# Fitting a nanobody to a glutaredoxin domain-containing protein

The site on this glutaredoxin domain-containing protein from Nonlabens posed a mixed chemical problem. Its loops placed aspartates beside hydrophobic side chains, while a neighbouring helix carried positive charge, so a binder faced very different surfaces within a short distance.

Target sequence: MKSLFVLLFLFTRALAFSQTETSTQQETQLIVYGIDDCHYCHDSRALLDKNKVEYTFYDVDTNVAKRKEMIEGLKAASIDLKNLNMPVIKKSGRYLINDGDFDQFLEKLIPFTKDHVSKS

Starting nanobody: QVQLVESGGGLVQAGGSLRLSCVVSGSISRGGRVGWYRQAPGKQRELVAAIFGSGGTRYVDSVKGRFTISKDNAKKTVYLQMNSLKPEDTADYFCNLGDILDLDEDVWGQGTQVTVSS

Predicted structure:
């Protein structure tokens, strides 16, 4: 009877260990939310490519799960969606927003990718 | 309460042209997307073309070069110009309004039938 409880306790500790590694990898990824046929999205990706910055692109028109992820993350960051343009750039829980001044957005893009804040 | 009213469907011979219209009652947000979908008998509904509030467009490969989506903001109307029609274009065509900045269900029109005869 008592030996079964000890074995069950050991199994639960192993599961907790696995979850930590997954969380760290996700926080360093540069994500570009956009639309494939969006001119702003094309120019942003071209600038990232020119600077050899790695990123993952998600088309939020066709990928509903990633649209949900983008919307929920922006709301949790208290970012107003009313005048938001594509693309939306995410790194380490931080967002760079296209609020209609696209030239200023592009000027901020590469510096944003080099910021080493791992939280907030 | 946004409503979509399609028109312009009908019977046409292969190689002919049709122009579909979708009138949108109400405001379209900056994240808005108006699309044309089609459903042939026994098949699932598929995207044909879409136009975004920003002016960007998207097409399925089978219609590129033959179909053109456009908008008239003053009339709140989205057009699908269909040229060089083929029998495989035969379907019910539906106007759809979606938004890439929300998770609410899309709005659908009632559809307009396009029949392309050989």
């Amino acid at each position: 009877m008592k030996s079964l409880f000890v074995l069950l306790f050991l199994f639960t500790r192993a599961l907790a260990f696995s979850q930590t590694e997954t969380s760290t990898q996700q926080e360093t990824q540069l994500i570009v939310y956009g639309i494939d046929d969006c001119h702003y999205c094309h120019d942003s990706r071209a600038l990232l490519d020119k600077n050899k910055v790695e990123y993952t692109f998600y088309d939020v028109d066709t990928n509903v799960a990633k649209r949900k992820e983008m919307i929920e993350g922006l709301k949790a960051a208290s970012i107003d969606l009313k005048n938001l343009n594509m693309p939306v750039i995410k790194k380490s829980g931080r967002y760079l927003i296209n609020d209609g001044d696209f030239d200023q957005f592009l000027e901020k893009l590469i510096p944003f990718t080099k910021d080493h804040v791992s939280k907030s | 309460q946004v409503q979509l009213v399609e028109s312009g469907g009908g019977l046409v011979q292969a190689g002919g042209s049709l122009r579909l219209s979708c009138v949108v009652s109400g405001s379209i947000s900056r994240g808005g997307r108006v699309g044309w979908y089609r459903q042939a008998p026994g098949k699932q509904r598929e995207l044909v073309a879409a136009i975004f509030g920003s002016g960007g467009t998207r097409y399925v490969d089978s219609v590129k070069g033959r179909f053109t989506i456009s908008k008239d903001n003053a009339k709140k109307t989205v057009y699908l110009q269909m040229n060089s029609l083929k029998p495989e274009d035969t379907a019910d065509y539906f106007c759809n309004l979606g938004d890439i900045l929300d998770l609410d269900e899309d709005v659908w029109g009632q559809g307009t039938q396009v029949t392309v005869s050989s």

All structures and outcomes came from computational assessment of the interface, and none was measured in an experiment. Each step made several replacements in the running best nanobody. Numbering is sequential along each chain and follows no antibody scheme.

## The contacts of CDR1, CDR2 and CDR3

Step 1 combined R30I in CDR1 with L103V in CDR3. R30 had hydrogen-bonded to target N85, and L103 had rested against the target helix at R67, K68 and I71. The variant was predicted to bind far more weakly than the start. No reliable pose emerged, though losing a hydrogen-bond donor and shortening the helix contact may both have hurt.

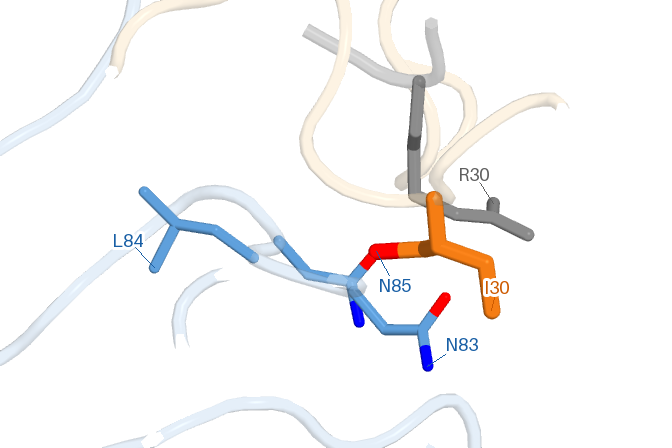
R30I near target N83, L84 and N85, with the old side chain gray, the new one orange and target residues blue. Only one of the repeated predictions is pictured each time, with dashes for its possible hydrogen bonds; the text follows the consensus of the predictions, so the two can differ.

Step 2 introduced G56R, R58N and I100Y. In CDR2, G56 had grazed target D37, and R58 had formed salt bridges with target D37, D59 and D61. In CDR3, I100 had lain against target I35, V60, D61 and M86. Predicted binding was much weaker, and the complex could not be modelled with confidence. Neutral asparagine probably could not stand in for arginine among the aspartates.

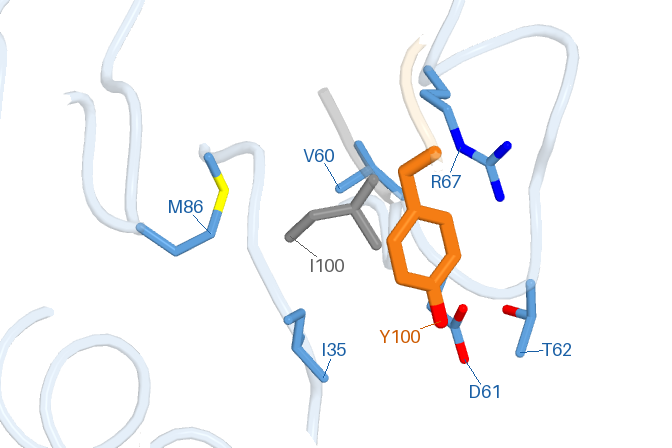
I100Y laid onto the earlier pose, near target I35, V60, D61 and M86.

In step 3, I100F and L103P changed the CDR3 residues touching the target's I35/M86 patch and its helix, respectively. This pair was expected to bind far more weakly. Its placement was uncertain, but the ring may have crowded the patch, or proline may have distorted the loop.

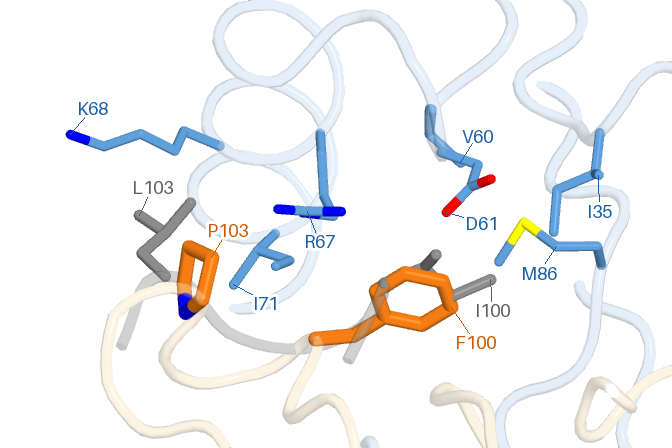
I100F and L103P with target I35, R67, K68, I71 and M86.

Step 4 tried R30L, F52D and D102L. R30 had bonded to target N85, F52 in CDR2 had covered target I35 and D61, and D102 in CDR3 had brushed target R67 and I71. The prediction was for weaker binding, without a dependable pose. An aspartate facing target D61 could have traded packing for repulsion.

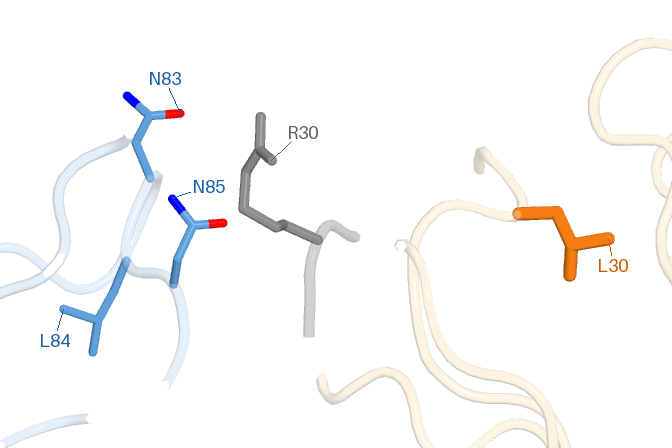
R30L laid onto the earlier pose, beside target N83, L84 and N85.

Step 5 brought R30Y, T57K and D99E. Besides the bond from R30 to target N85, the old residues had made only glancing contacts, T57 with target D37 and D99 with target R67. The design was computed to bind far more weakly and could not be placed reliably. Every variant lacking R30 had now fared worse, which suggested a role for its hydrogen bond, although it was never replaced alone.

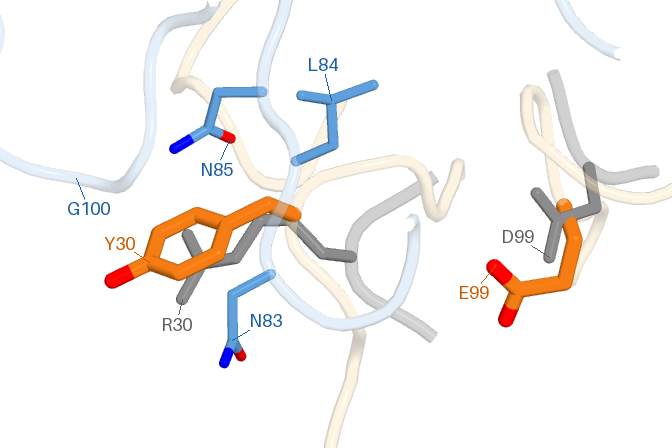
R30Y and D99E with target N83, L84, N85 and G100.

Step 6 made R33E, R58H and I100Q. R33 in CDR1 had paired with target D61 while lying near the like charge of target R67. R58 had bridged the target's aspartates, and I100 had covered its I35/M86 patch. Much weaker binding was predicted, with no trustworthy pose. Any relief of repulsion near R67 was probably outweighed by lost salt bridges and a polar group on the patch.

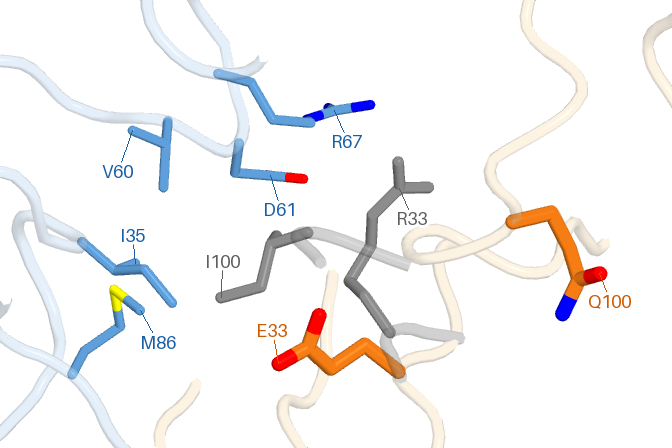
I100Q and R33E laid onto the earlier pose, near target I35, D61, R67 and M86.

## Around the target's I35 and L84 loops

Step 7 paired G32S with G56I. G32 in CDR1 had no lasting target contact, and G56 had only skimmed target D37. This variant was predicted to bind more tightly and became the running best. I56 lay against target I35, D37 and C38, while S32 found no steady partner. Added packing at position 56 was the likelier explanation, though the replacements were not tested separately.

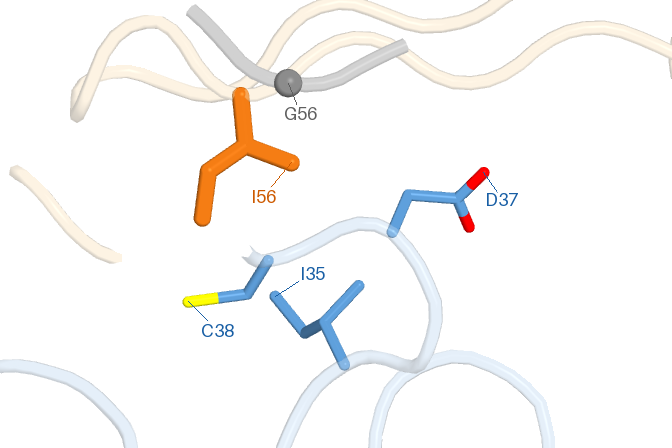
G56I beside target I35, D37 and C38.

Step 8 applied G31N, I100L and E105V. Of the old residues, only I100 had consistently touched the target, at I35, V60, D61 and M86. Predicted binding tightened, and all three replacements were carried forward. N31 in CDR1 hydrogen-bonded to the backbone of target L84, L100 kept the old contacts and added target R67, and V105 had no steady partner. Elsewhere, binder R58 gained packing against target D61 and binder L101 against target L81, while binder L103 lost target I71. The new bond and leucine's different branching may both have helped.

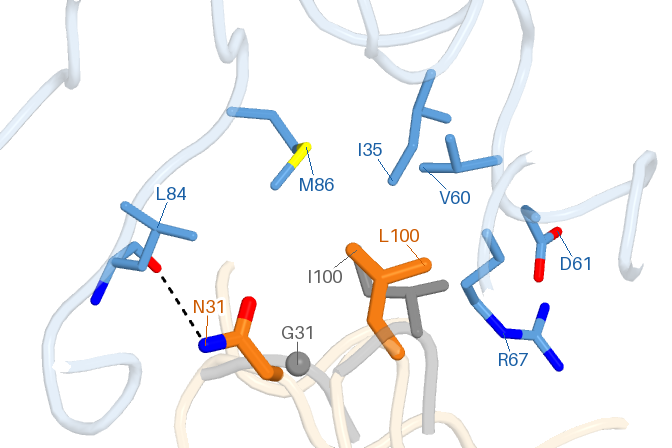
I100L and G31N with target I35, D61, R67, L84 and M86.

## The target helix and the aspartate cluster

Step 9 tested F52R, D102H and L103F. F52 had lain on target I35 and D61, D102 had grazed target I71, and L103 had leaned on target R67 and K68. The variant was modelled to bind more weakly, in a different pose. R52 bonded to the backbone of target D37 and H102 to that of target N83, while F103 settled among target residues including M70, L74, L81 and M86. These plausible contacts did not explain the decline.

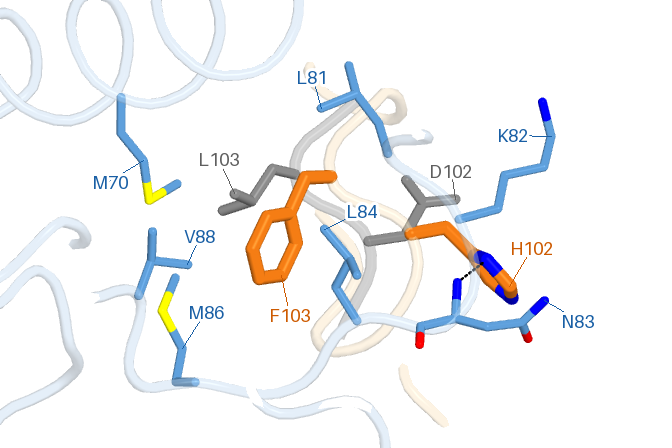
L103F and D102H near target M70, L81, N83 and M86, with the old binder laid onto the new pose.

Step 10 combined I56N, R58G and L100R. I56 had covered target I35, D37 and C38, R58 had engaged the aspartate cluster, and L100 had touched the I35/M86 patch and target R67. The result was predicted to bind far more weakly, and its pose was unresolved. Glycine could form no salt bridges, and arginine was probably ill suited to a partly hydrophobic spot beside another arginine.

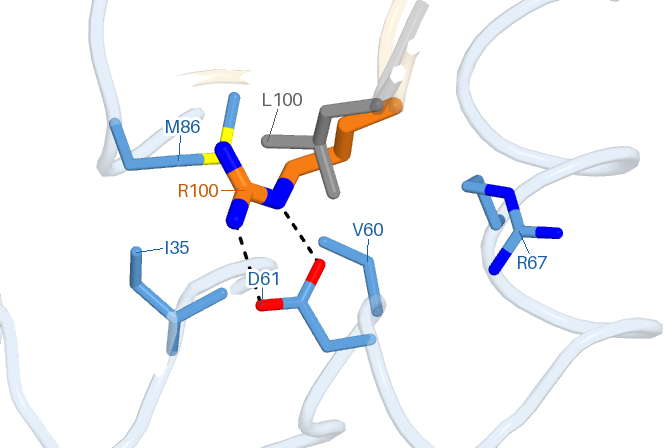
L100R among target I35, V60, D61, R67 and M86.

In step 11, the replacements were N31M, R33N and L100Y. N31 had bonded to the backbone of target L84, R33 had paired with target D61, and L100 had occupied the I35/M86 patch. Computed binding weakened greatly, and no convincing pose was found. Lost polar contacts may have contributed, as may the ring at position 100, echoing steps 2 and 3.

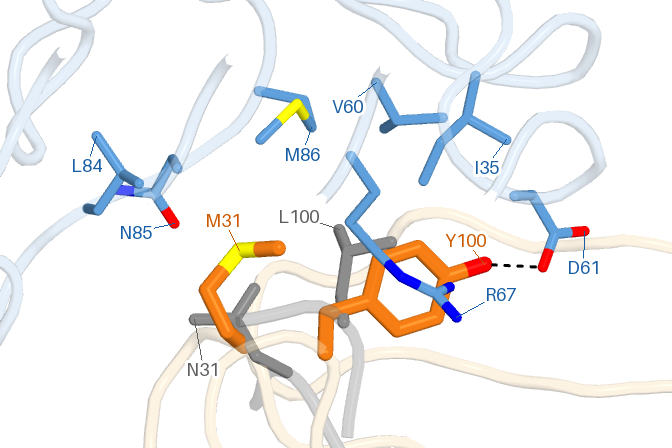
L100Y and N31M with target I35, D61, L84 and M86.

Step 12 joined R58A to L103F. R58 had bridged target D37, D59 and D61, and L103 had touched target R67 and K68. The pair was predicted to bind far more weakly. F103 lay along the target helix at V64, R67, K68 and I71, but A58 scarcely reached target D37. Since helix packing survived, the missing salt bridges were the more likely cause.

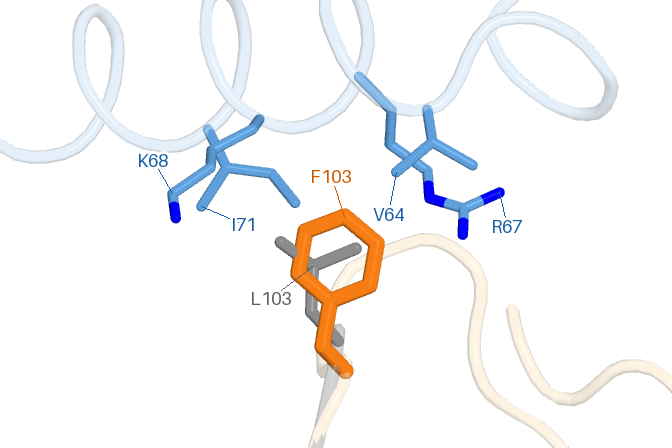
L103F beside target V64, R67, K68 and I71.

## The surfaces facing CDR2 and the tip of CDR3

Step 13 introduced I28T, F52W and L101M. I28 in CDR1 had no stable contact, F52 had covered target I35 and D61, and L101 had touched target L81 and L84. Tighter binding was predicted, making this the running best. T28 remained without a partner, W52 kept the same neighbours, and M101 also reached target M70. Binder N31 now bonded to the backbone of target L81, while binder R33 and R58 lost packing against target D61, and binder L100 against target V60. The broader ring or the longer, flexible methionine may have improved the fit.

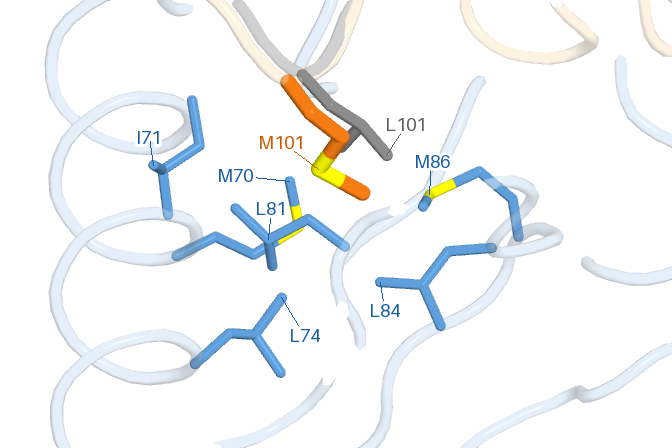
L101M among target M70, I71, L74, L81, L84 and M86.

Step 14 made W52K, I56V and M101V. W52 had contacted target I35 and D61, I56 target I35 and C38, and M101 target M70, L81 and L84. The variant was expected to bind much more weakly and adopted another pose. K52 formed a salt bridge with target D37, V56 lost steady contact, and the backbone of V101 bonded to that of target N83. These polar contacts apparently could not repay the lost hydrophobic packing.

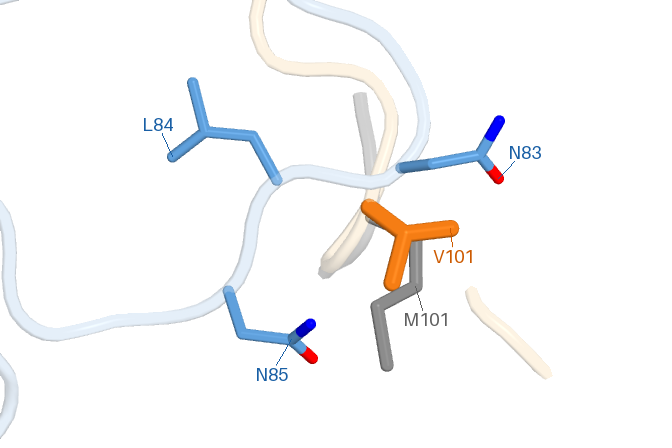
M101V near target N83, L84 and N85, with the old binder laid onto the new pose.

Step 15 tried N31V, I56W and R58L. N31 had bonded to the backbone of target L81, I56 had rested on target I35 and C38, and R58 had held the aspartates. Predicted binding fell sharply, leaving no reliable pose. Valine and leucine side chains could not supply those polar interactions, and tryptophan may have been too bulky.

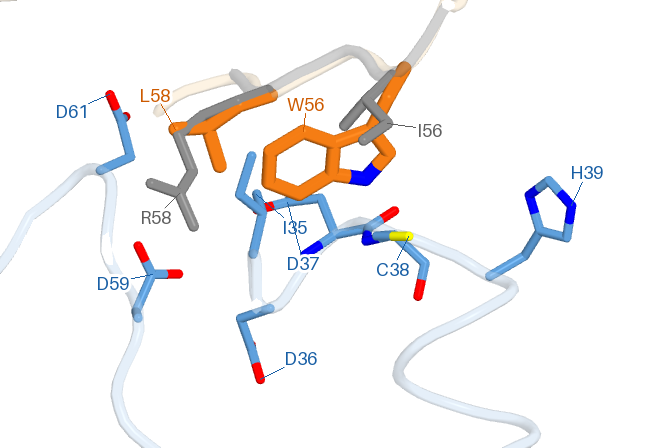
I56W and R58L laid onto the earlier pose, near target I35, D37, C38, D59 and D61.

Step 16 paired W52N with M101I, changing the ring over target I35 and D61 and the side chain against target M70, L81 and L84. This design was computed to bind far more weakly, and its placement was uncertain. Asparagine offered less packing surface, and branched isoleucine may have lacked methionine's reach.

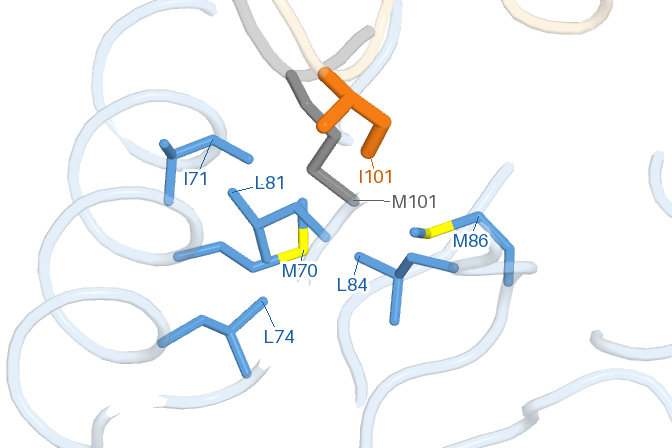
M101I with target M70, L74, L81 and L84.

Step 17 combined I56G and M101Q, at residues that had touched target I35 and C38, and target M70, L81 and L84, respectively. Much weaker binding was predicted, and the pose shifted. G56 had no steady contact, while Q101 bonded to target N85 and, backbone to backbone, to target N83. Binder Y37 met target D61 and V64, but binder R30 and N31 lost their hydrogen bonds. Giving up hydrophobic packing at both positions probably let the nanobody slide.

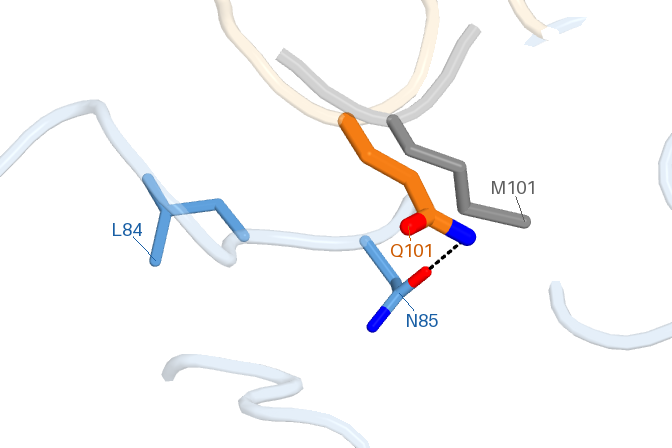
M101Q near target L84 and N85, with the old binder laid onto the new pose.

## The whole interface

The overall best design came from step 13 and carried I28T, G31N, G32S, F52W, G56I, I100L, L101M and E105V. It was predicted to bind far more tightly than the start, with a confidently modelled interface.

Final nanobody: QVQLVESGGGLVQAGGSLRLSCVVSGSTSRNSRVGWYRQAPGKQRELVAAIWGSGITRYVDSVKGRFTISKDNAKKTVYLQMNSLKPEDTADYFCNLGDLMDLDVDVWGQGTQVTVSS

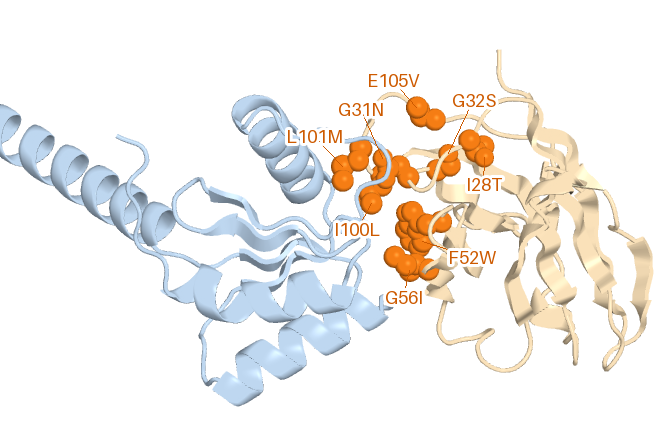
The final complex, with the target pale blue, the binder pale orange and side chains that differ from the start as orange spheres.

The predictions favored positive charge facing the target's aspartates, with binder R58 bridging D37, D59 and D61 and binder R33 pairing with D61. Around these, they favored well-fitted hydrophobic side chains on the binder: an aromatic ring at 52 over target I35, isoleucine at 56 against target I35 and C38, leucine at 100 on target I35 and M86, methionine at 101 against target M70, L81 and L84, and leucine at 103 along the helix. Binder R30 and N31 added hydrogen bonds to target N85 and the L81 backbone.

The predictions disfavored variants that removed the arginines at binder positions 30, 33 or 58, put charged or strongly polar residues at 52, 100 or 101, placed a ring at 100, or used valine or isoleucine at 101. Because replacements always came in groups, each of these preferences remained an inference.